# Side-chain chemistry of a nanobody designed against acyl carrier protein phosphodiesterase

The site on the acyl carrier protein phosphodiesterase of *Roseimaritima multifibrata* posed a problem of mixed chemistry. Its helices displayed leucines and valine among glutamines, glutamates and arginines, so a binder had to cover nonpolar surface without stranding polar groups away from water.

The target sequence was: MVERLNYLSHAYLYLDHPYFVAGLAIPDWLSMADRKVRVRSQAAEPWLASEDPRIRQIACGIMRHHEDDRWFHQSRLFVELNLQFALQLRTELPGDDGFRPSFLGHILIELLLDAELIHEDPARVDQYYNCLGHLSPEFVEKTVNAMVPRQTDRLQPLLPRFIAERFLPDYLDNERLWFRLNQIMNRVGLPRLPESLVPWLGEARRSVASARSSLLSSGLPQSKFNP

The starting nanobody was: QVQLQESGGGLVQAGGSLRLSCAASGRTSSIYVMGWFRQAPGKEREFVATVLWSIGITVYADFVKGRFTLSRDNAKNMVYLQMNSLKPEDTAVYYCGALVPLDPSDIGNFRVYWGQGTQVTVSS

Computed backbone of the complex, before any changes:
């Protein structure tokens, strides 16, 4: 039940392609909106041939999302950094293993990577939300429902709330990051993180910043899922 | 299959300096993370400084506040901890630790190797 919270890292090179960016986000939007509905590559793949260019872009983005996640989480650098964070979190948190340090390390790398992209160029986050503002939420939901056997009515109302809540910039500040992490912990039924963790979040941020170009390098040979 | 040997501990007055060394031997090519931890009497072992072996990224515990510097010698499989401006609250047994996945394709299966520890005592 692991969240995919790497919205900007998937999308930042493609912010002039709203429906592709929507496709990149849809698997994570569904995990927030309706856990009984998932769109996997197999479900999206036939729609790459659609005559509607918006549907092609959504399908392509979904394919790319799953490709990106597989590549990223299997990379040696991600694995090594996550293990380092898990070890440190075991010593930074109370001696109860209920916090799941490896899961928390995973989530933190993804959130801090988006934070680093915003820090490098703050216009990216404005462009991201402006890009999403061009979407028809009704069309996005209708397109997803055409791909999957189980229908959802929760994706259309999620999209305006996602844009309005605008939580990606919160990752730039350690106190706000701590609040966002605790919302995630609550959603997955894990213990609340103590405020004493906040100073260590600064150290974790510096590690992710140092690893940023290596973590996001296109180590994948040519992706065929582009806008 | 990794052995760690610490050295360099001792007794020092507050404000002083010590340099800890840790030599790794055995299957050292498997090390992903290496670093220093400490345990004061009656307390849990806590992280001090670690380095991600592949690209040299270091992370320090907040209490270090620039007083300690972790460095490494890749050719000799050594890590060092230069400890400056030592305080009585730095008194602890310092352990070298190495984190080794047992299988590079299975990231959930790993082992932490510990050295024997070296005592650091900072007198006021």
């Amino acid at each position: 039940m692991v969240e995919r919270l790497n919205y900007l890292s998937h999308a930042y090179l493609y912010l002039d392609h709203p429906y592709f960016v929507a496709g990149l986000a849809i698997p994570d939007w569904l995990s927030m909106a309706d856990r009984k509905v998932r769109v996997r590559s197999q479900a999206a793949e036939p729609w790459l041939a659609s005559e509607d260019p918006r549907i092609r872009q959504i399908a392509c983005g979904i394919m790319r999302h799953h490709e990106d996640d597989r590549w990223f989480h299997q990379s040696r650098l991600f694995v090594e950094l996550n293990l380092q964070f898990a070890l440190q979190l075991r010593t930074e948190l109370p001696g109860d293993d209920g916090f799941r340090p490896s899961f928390l390390g995973h989530i933190l790398i993804e959130l801090l990577l988006d934070a680093e992209l915003i820090h490098e160029d703050p216009a990216r986050v404005d462009q991201y939300y402006n890009c999403l503002g061009h979407l028809s939420p009704e069309f996005v939901e209708k397109t997803v429902n055409a791909m999957v056997p189980r229908q959802t009515d929760r994706l259309q109302p999620l999209l305006p709330r996602f844009i309005a809540e605008r939580f990606l910039p919160d990752y730039l500040d350690n106190e706000r990051l701590w609040f966002r992490l605790n919302q995630i912990m609550n959603r997955v039924g894990l213990p609340r993180l103590p405020e004493s963790l906040v100073p260590w979040l600064g150290e974790a941020r510096r590690s992710v910043a140092s690893a940023r170009s290596s973590l996001l390098s296109s180590g994948l040979p040519q992706s065929k899922f582009n806008p | 299959q990794v052995q760690l040997q610490e050295s360099g501990g001792g007794l020092v007055q507050a404000g002083g300096s010590l340099r800890l060394s840790c030599a790794a031997s055995g299957r050292t090519s498997s090390i992903y993370v290496m670093g220093w931890f400490r345990q004061a009497p009656g307390k849990e072992r806590e992280f001090v400084a670690t380095v991600l072996w592949s690209i040299g990224i270091t992370v320090y515990a907040d209490f270090v506040k620039g007083r300690f510097t972790l460095s490494r010698d890749n050719a000799k499989n050594m890590v060092y901890l230069q400890m400056n401006s030592l305080k009585p609250e730095d008194t602890a047994v310092y352990y070298c630790g190495a984190l080794v996945p047992l299988d590079p394709s299975d990231i959930g299966n790993f082992r932490v190797y510990w050295g024997q520890g070296t005592q650091v005592t900072v007198s006021s």

All structures and binding effects here were model predictions, and experiments might show otherwise. Numbering ran sequentially along each chain, not by an antibody scheme. Mutated residues always belonged to the nanobody, and their contact partners to the target. Each mutant was built on and compared with the current lead, initially the starting nanobody.

## 1. Positions 32, 52 and 57

The first mutant carried tryptophan in place of Tyr32 in CDR1, with isoleucine in place of Leu52 and threonine in place of Ile57 in CDR2. Tyr32 had touched Arg76 and Glu80; Leu52 had touched Glu80, Leu81 and Gln84; and Ile57 had covered Ser207, Ser210 and Ala211.

The mutant was far inferior by the score. No reliable complex was predicted, and no single mutation could be blamed.

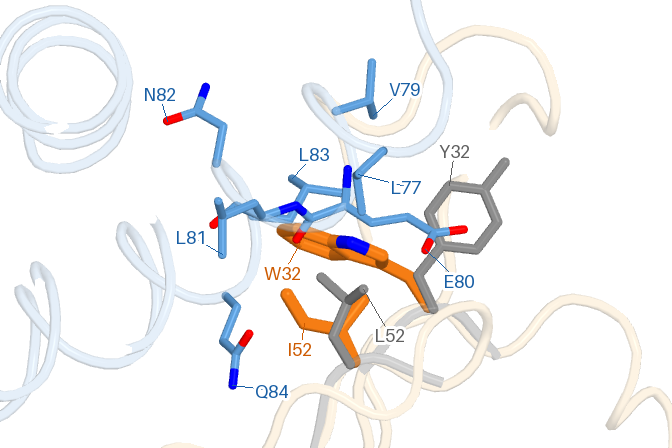
Isoleucine in place of Leu52 and tryptophan in place of Tyr32, overlaid on the earlier pose, with old side chains gray, new ones orange and target residues, including Glu80 and Gln84, blue. Each close-up shows one of several predicted models, with close polar atoms joined by dashes; the text goes by what most predictions agree on, which may be fewer bonds.

## 2. Position 50

Phenylalanine was put in place of Thr50, a CDR2 residue hydrogen-bonded to Gln84 and Gln88. By the score, the result was greatly inferior, and its placement was uncertain. The ring could not replace the hydroxyl's bonds and probably crowded both glutamines.

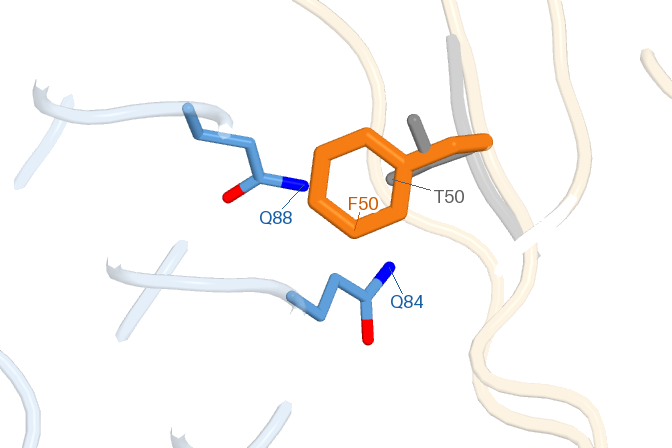
Phenylalanine in place of Thr50, overlaid on the earlier pose beside target Gln84 and Gln88.

## 3. Position 33

Val33 in CDR1 rested against Gln84. Asparagine in place of Val33 proved far inferior by the score, with no dependable binding geometry. A polar amide may have suited this position less well than a compact hydrocarbon.

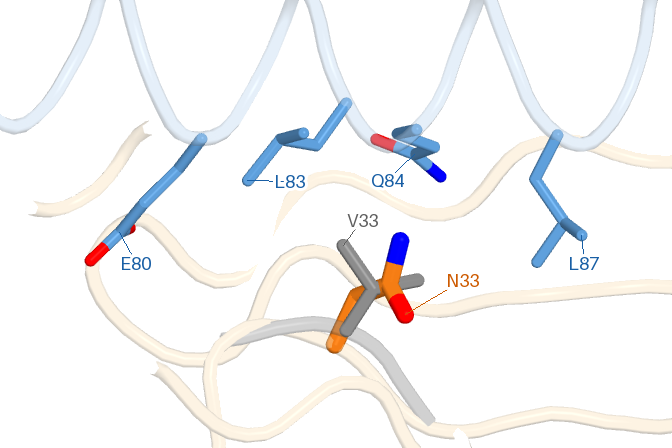
Asparagine in place of Val33, overlaid on the earlier pose near target Leu83 and Gln84.

## 4. Position 107

In CDR3, glycine was tried in place of Ile107, which lay against Val79. This mutant was markedly inferior by the score and could not be placed with confidence. Removing the side chain presumably cost nonpolar contact and loosened the loop.

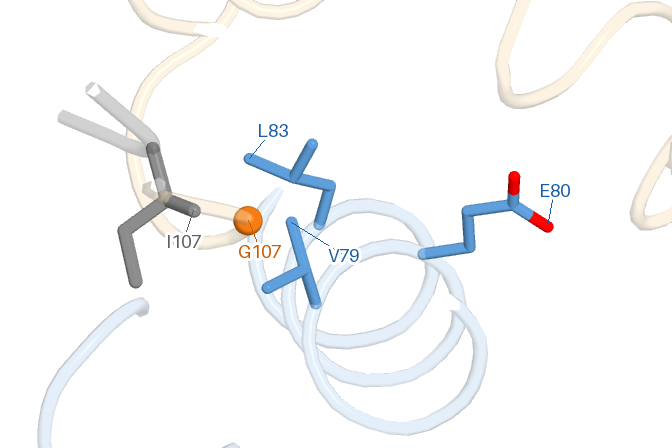
Glycine in place of Ile107, overlaid on the earlier pose near target Val79 and Leu83.

## 5. Position 52

Histidine went in place of Leu52, the CDR2 residue lying across Glu80, Leu81 and Gln84. The score rated it far inferior. Its contacts were unresolved, but a flat, polar ring was plausibly a poor substitute for leucine's branched hydrocarbon.

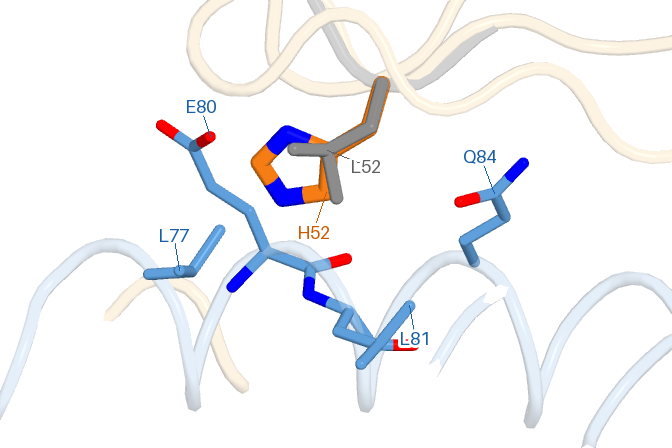
Histidine in place of Leu52, overlaid on the earlier pose near target Glu80, Leu81 and Gln84.

## 6. Position 52

Tyrosine in place of Leu52 altered the same contact with Glu80, Leu81 and Gln84. It was inferior by a wide margin and yielded no trustworthy complex. The space that held leucine may not have accommodated a long, rigid ring.

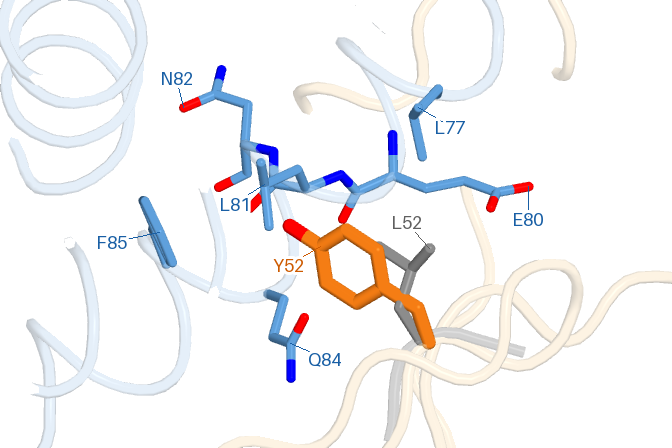
Tyrosine in place of Leu52, overlaid on the earlier pose near target Glu80, Leu81 and Gln84.

## 7. Position 33

Methionine in place of Val33 lengthened the CDR1 side chain that met Gln84. The mutant was much inferior by the score, and its orientation was unsettled. Together with the asparagine result, this suggested that the position needed valine's compact shape as well as its nonpolar character.

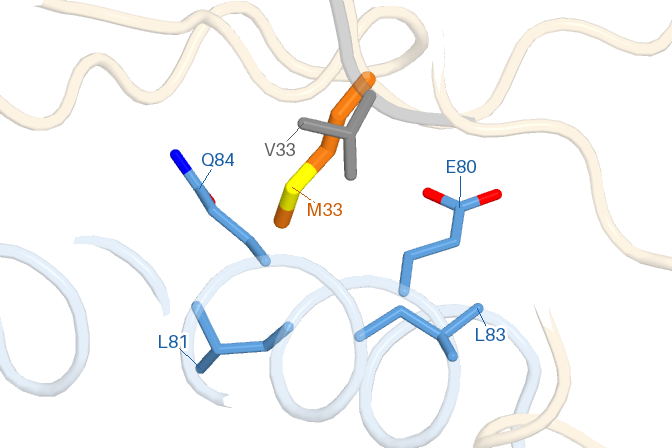
Methionine in place of Val33, overlaid on the earlier pose near target Glu80, Leu83 and Gln84.

## 8. Position 59

Glutamine was introduced in place of Val59, a CDR2 residue that only grazed Gln84, Gln88, Glu203 and Ser207. This mutant was superior by the score and became the current lead.

Gln59 lay against Gln84 and Gln88, hydrogen-bonding to Gln88 and the backbone of Glu203. Its longer side chain apparently reached polar partners that valine could not use. Elsewhere, nanobody Val33 and Ile107 gained contact with Leu83, and nanobody Pro101 with Val79, while framework Asp62 no longer sat near the target's like-charged Glu203.

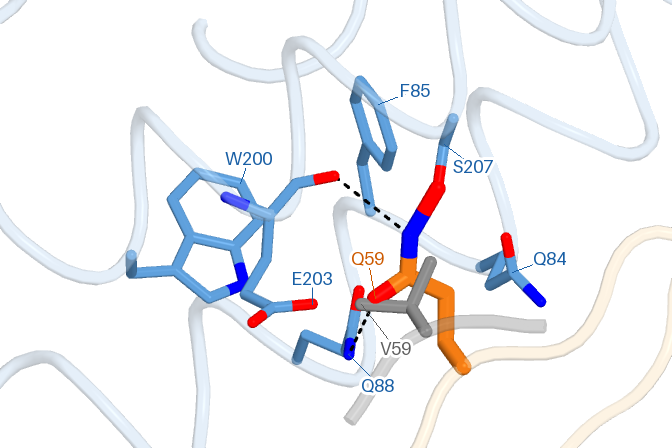
Glutamine in place of Val59, with target Gln84, Gln88, Glu203 and Ser207.

## 9. Position 54

Ser54 in CDR2 hydrogen-bonded to Glu80 through both backbone and side chain. With lysine in place of Ser54, the design was far inferior by the score and lacked a credible pose. Although lysine complemented the glutamate's charge, the short hydroxyl's geometry probably mattered more.

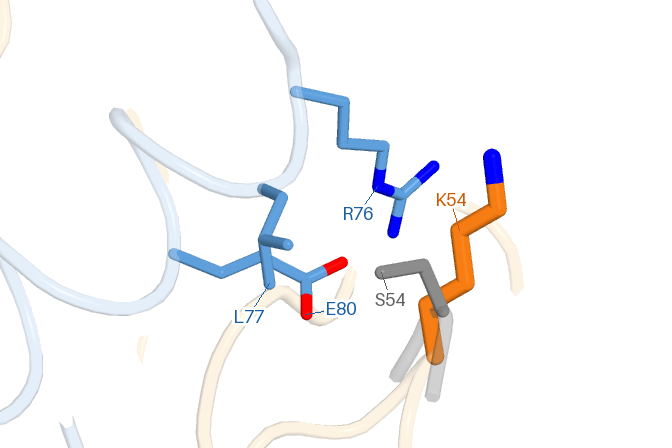
Lysine in place of Ser54, with target Arg76, Leu77 and Glu80.

## 10. Position 32

Aspartate was put in place of Tyr32, whose ring in CDR1 now touched Arg76, Val79, Glu80 and Leu83. The outcome was sharply inferior by the score, and no contacts could be assigned reliably. Aspartate likely gave up broad packing while bringing negative charge near Glu80.

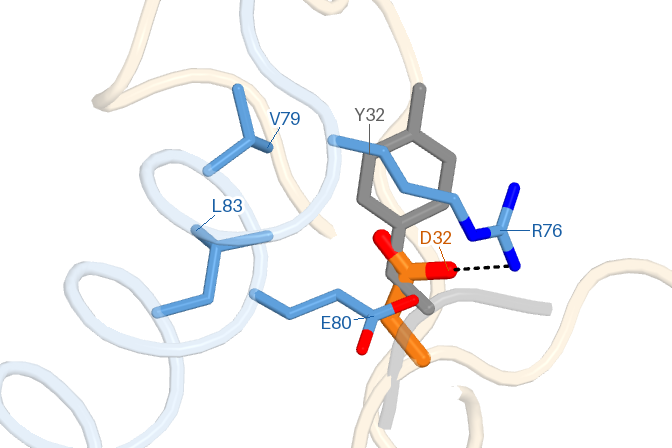
Aspartate in place of Tyr32, with target Arg76, Val79, Glu80 and Leu83.

## 11. Positions 55, 57 and 59

This CDR2 mutant combined serine in place of Ile55, arginine in place of Ile57 and valine in place of Gln59. Ile55 had touched Leu77 and Ala211; Ile57 had covered Ser207, Ser210 and Ala211; and Gln59 had bonded to Gln88 and the Glu203 backbone.

By the score it was far inferior, with no secure placement. Losing two nonpolar side chains and the glutamine's bonds could all have contributed.

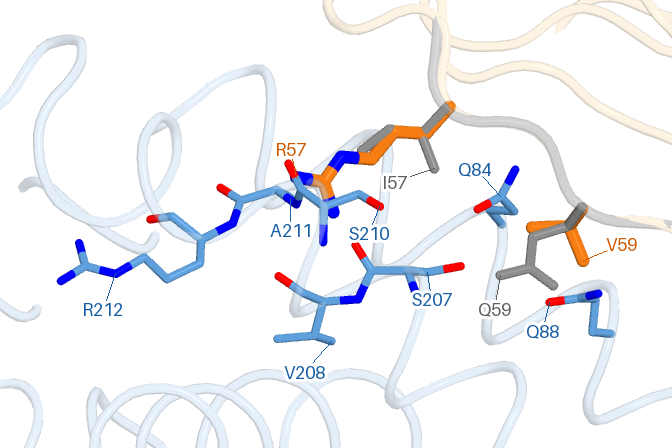
Valine in place of Gln59 and arginine in place of Ile57, overlaid on the earlier pose near target Gln88, Ser207 and Ala211.

## 12. Position 52

Glutamate in place of Leu52 changed the CDR2 contact with Glu80, Leu81 and Gln84. The mutant emerged greatly inferior by the score, its interface undefined. An acid would presumably have been costly to bury against Leu81 and repelled by Glu80.

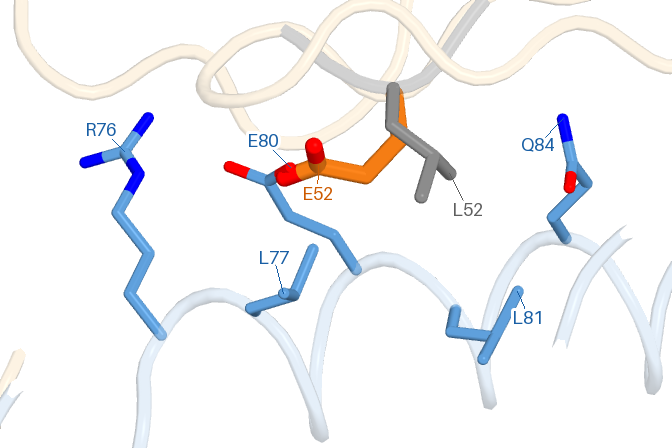
Glutamate in place of Leu52, overlaid on the earlier pose near target Glu80, Leu81 and Gln84.

## 13. Positions 32, 55 and 57

Arginine in place of Tyr32 accompanied arginine in place of Ile55 and tyrosine in place of Ile57. The CDR1 tyrosine had met Arg76, Val79, Glu80 and Leu83, while the CDR2 isoleucines together covered Leu77, Ser207, Ser210 and Ala211.

The combination was far inferior by the score and gave no convincing complex. Added charge and bulk were both possible causes, but their effects could not be separated.

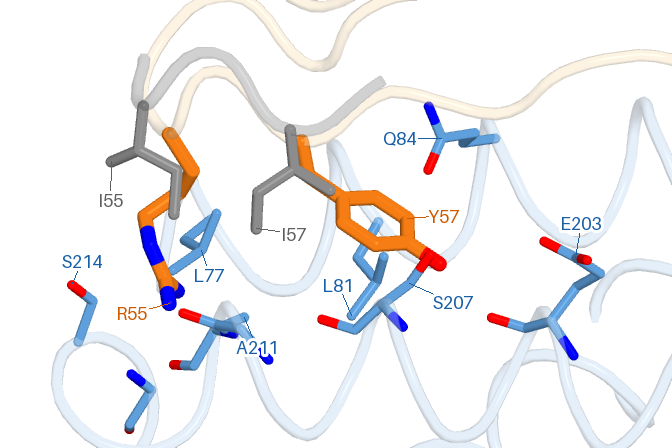
Tyrosine in place of Ile57 and arginine in place of Ile55, overlaid on the earlier pose near target Leu77, Ser207 and Ala211.

## 14. Position 32

Phenylalanine in place of Tyr32 removed the hydroxyl from the CDR1 ring touching Arg76, Val79, Glu80 and Leu83. Superior by the score, this mutant became the current lead, retaining Gln59.

Phe32 kept the same partners, while nanobody Trp53 lost a backbone hydrogen bond to Glu80. The contacts therefore did not explain the gain, although the ring may have been easier to bury without its hydroxyl.

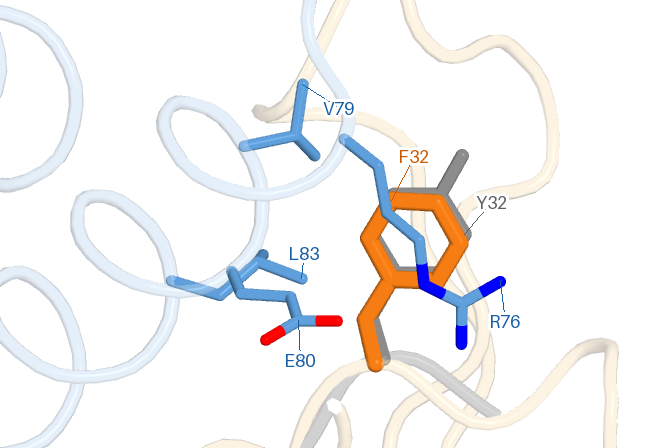
Phenylalanine in place of Tyr32, with target Arg76, Val79, Glu80 and Leu83.

## 15. Position 52

Histidine in place of Leu52 recurred in the new lead, where the leucine still met Glu80, Leu81 and Gln84. It was again far inferior by the score, without a reliable pose. The preference for leucine seemed to have persisted despite the mutations at positions 32 and 59.

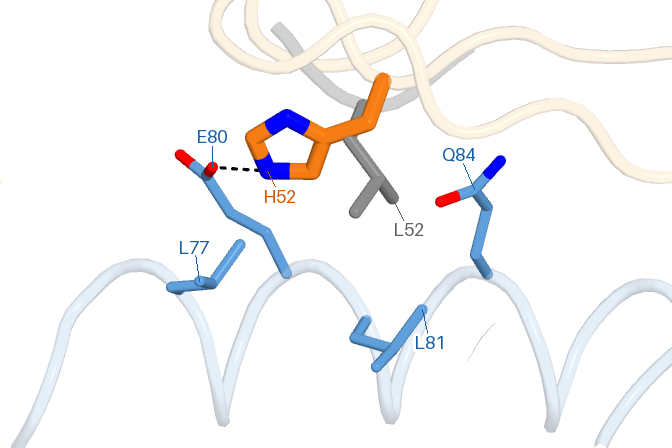
Histidine in place of Leu52, with target Leu77, Glu80, Leu81 and Gln84.

## 16. Position 55

Asparagine was tried in place of Ile55, which leaned from CDR2 onto Leu77. The score showed a much inferior design. Asn55 made only glancing contact with Leu77 and Glu80, suggesting that the amide could not replace the hydrophobic pairing of isoleucine with leucine.

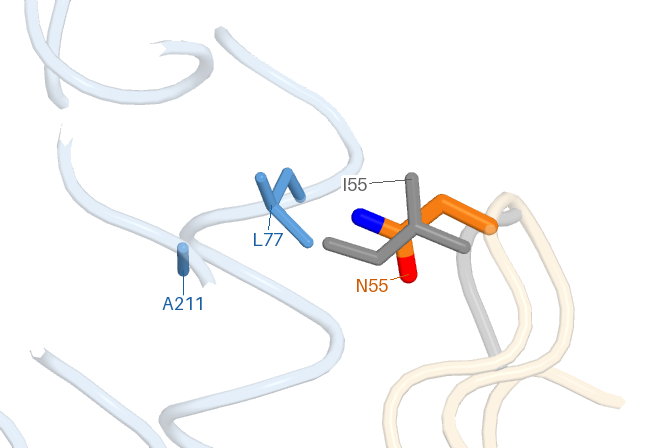
Asparagine in place of Ile55, with target Leu77 and Ala211.

## 17. Positions 104, 107 and 108

CDR3 received arginine in place of Pro104, valine in place of Ile107 and aspartate in place of Gly108. Pro104 had brushed Val79, Ile107 had rested on Val79 and Asn82, and Gly108 had scarcely reached Ser102.

The mutant was superior by the score and became the current lead. Arg104 lay against Val79 and hydrogen-bonded to the Gln74 backbone, though it approached the like-charged Arg76. Val107 contacted Asn82, Leu83 and Ser102. Asp108 formed a salt bridge with Arg90 and both touched and hydrogen-bonded to Ser102. Target Leu87 gained contact with nanobody Phe47 and lost it with nanobody Leu99. The new polar bonds plausibly outweighed the repulsion, but no mutation could be credited alone.

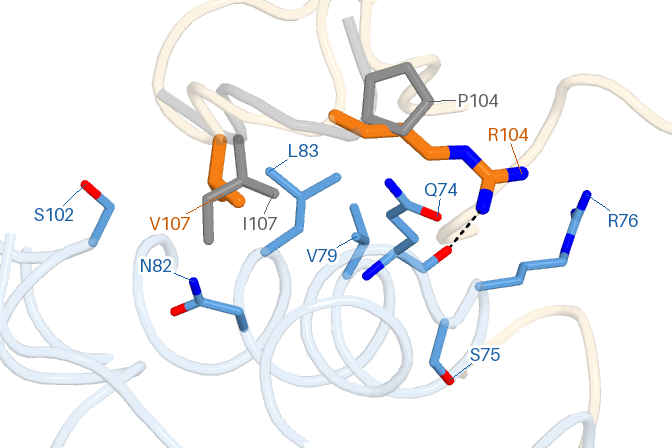
Valine in place of Ile107 and arginine in place of Pro104, with target Gln74, Arg76, Val79, Leu83 and Ser102.

## What the predictions favored

The best design carried Phe32, Gln59, Arg104, Val107 and Asp108, and by the score it was far superior to the starting nanobody.

Its sequence was: QVQLQESGGGLVQAGGSLRLSCAASGRTSSIFVMGWFRQAPGKEREFVATVLWSIGITQYADFVKGRFTLSRDNAKNMVYLQMNSLKPEDTAVYYCGALVPLDRSDVDNFRVYWGQGTQVTVSS

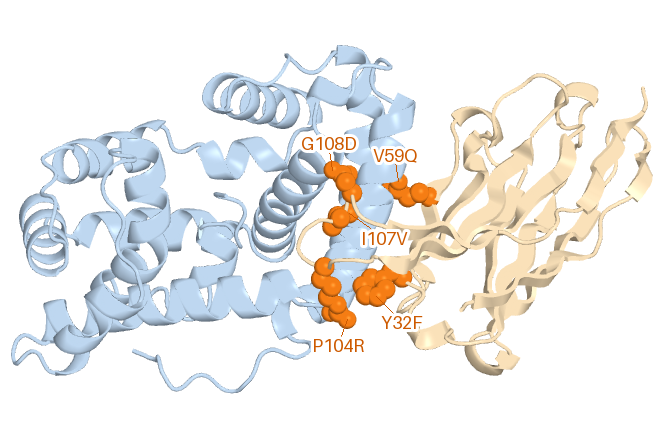
The whole final complex, with the target pale blue, the nanobody pale orange and side chains that differed from the start as orange spheres.

The predictions favored closely fitted nonpolar side chains along the target helix bearing Leu77 through Gln84: phenylalanine at nanobody position 32, valine at 33, leucine at 52, isoleucine at 55 and a branched hydrocarbon at 107. Nanobody Ile57 covered the target's Ser207, Ser210 and Ala211 but was never mutated alone. Nanobody Phe37, Phe47 and Phe110 supplied further packing and were never varied.

Polar residues were favored where they reached specific partners. In the final model, nanobody Thr50 bonded to Gln84, Ser54 to Glu80, and Gln59 now to Trp200 and Ser207. In CDR3, arginine at 104 and aspartate at 108, favored as a set with Val107, reached the target's Gln74 backbone, Arg90 and Ser102.

The predictions disfavored aspartate at 32, asparagine or methionine at 33, phenylalanine at 50, polar rings or an acid at 52, lysine at 54, asparagine at 55 and glycine at 107. Overall, they favored preserving the shape of well-packed residues and adding polar bonds from positions that had made little contact.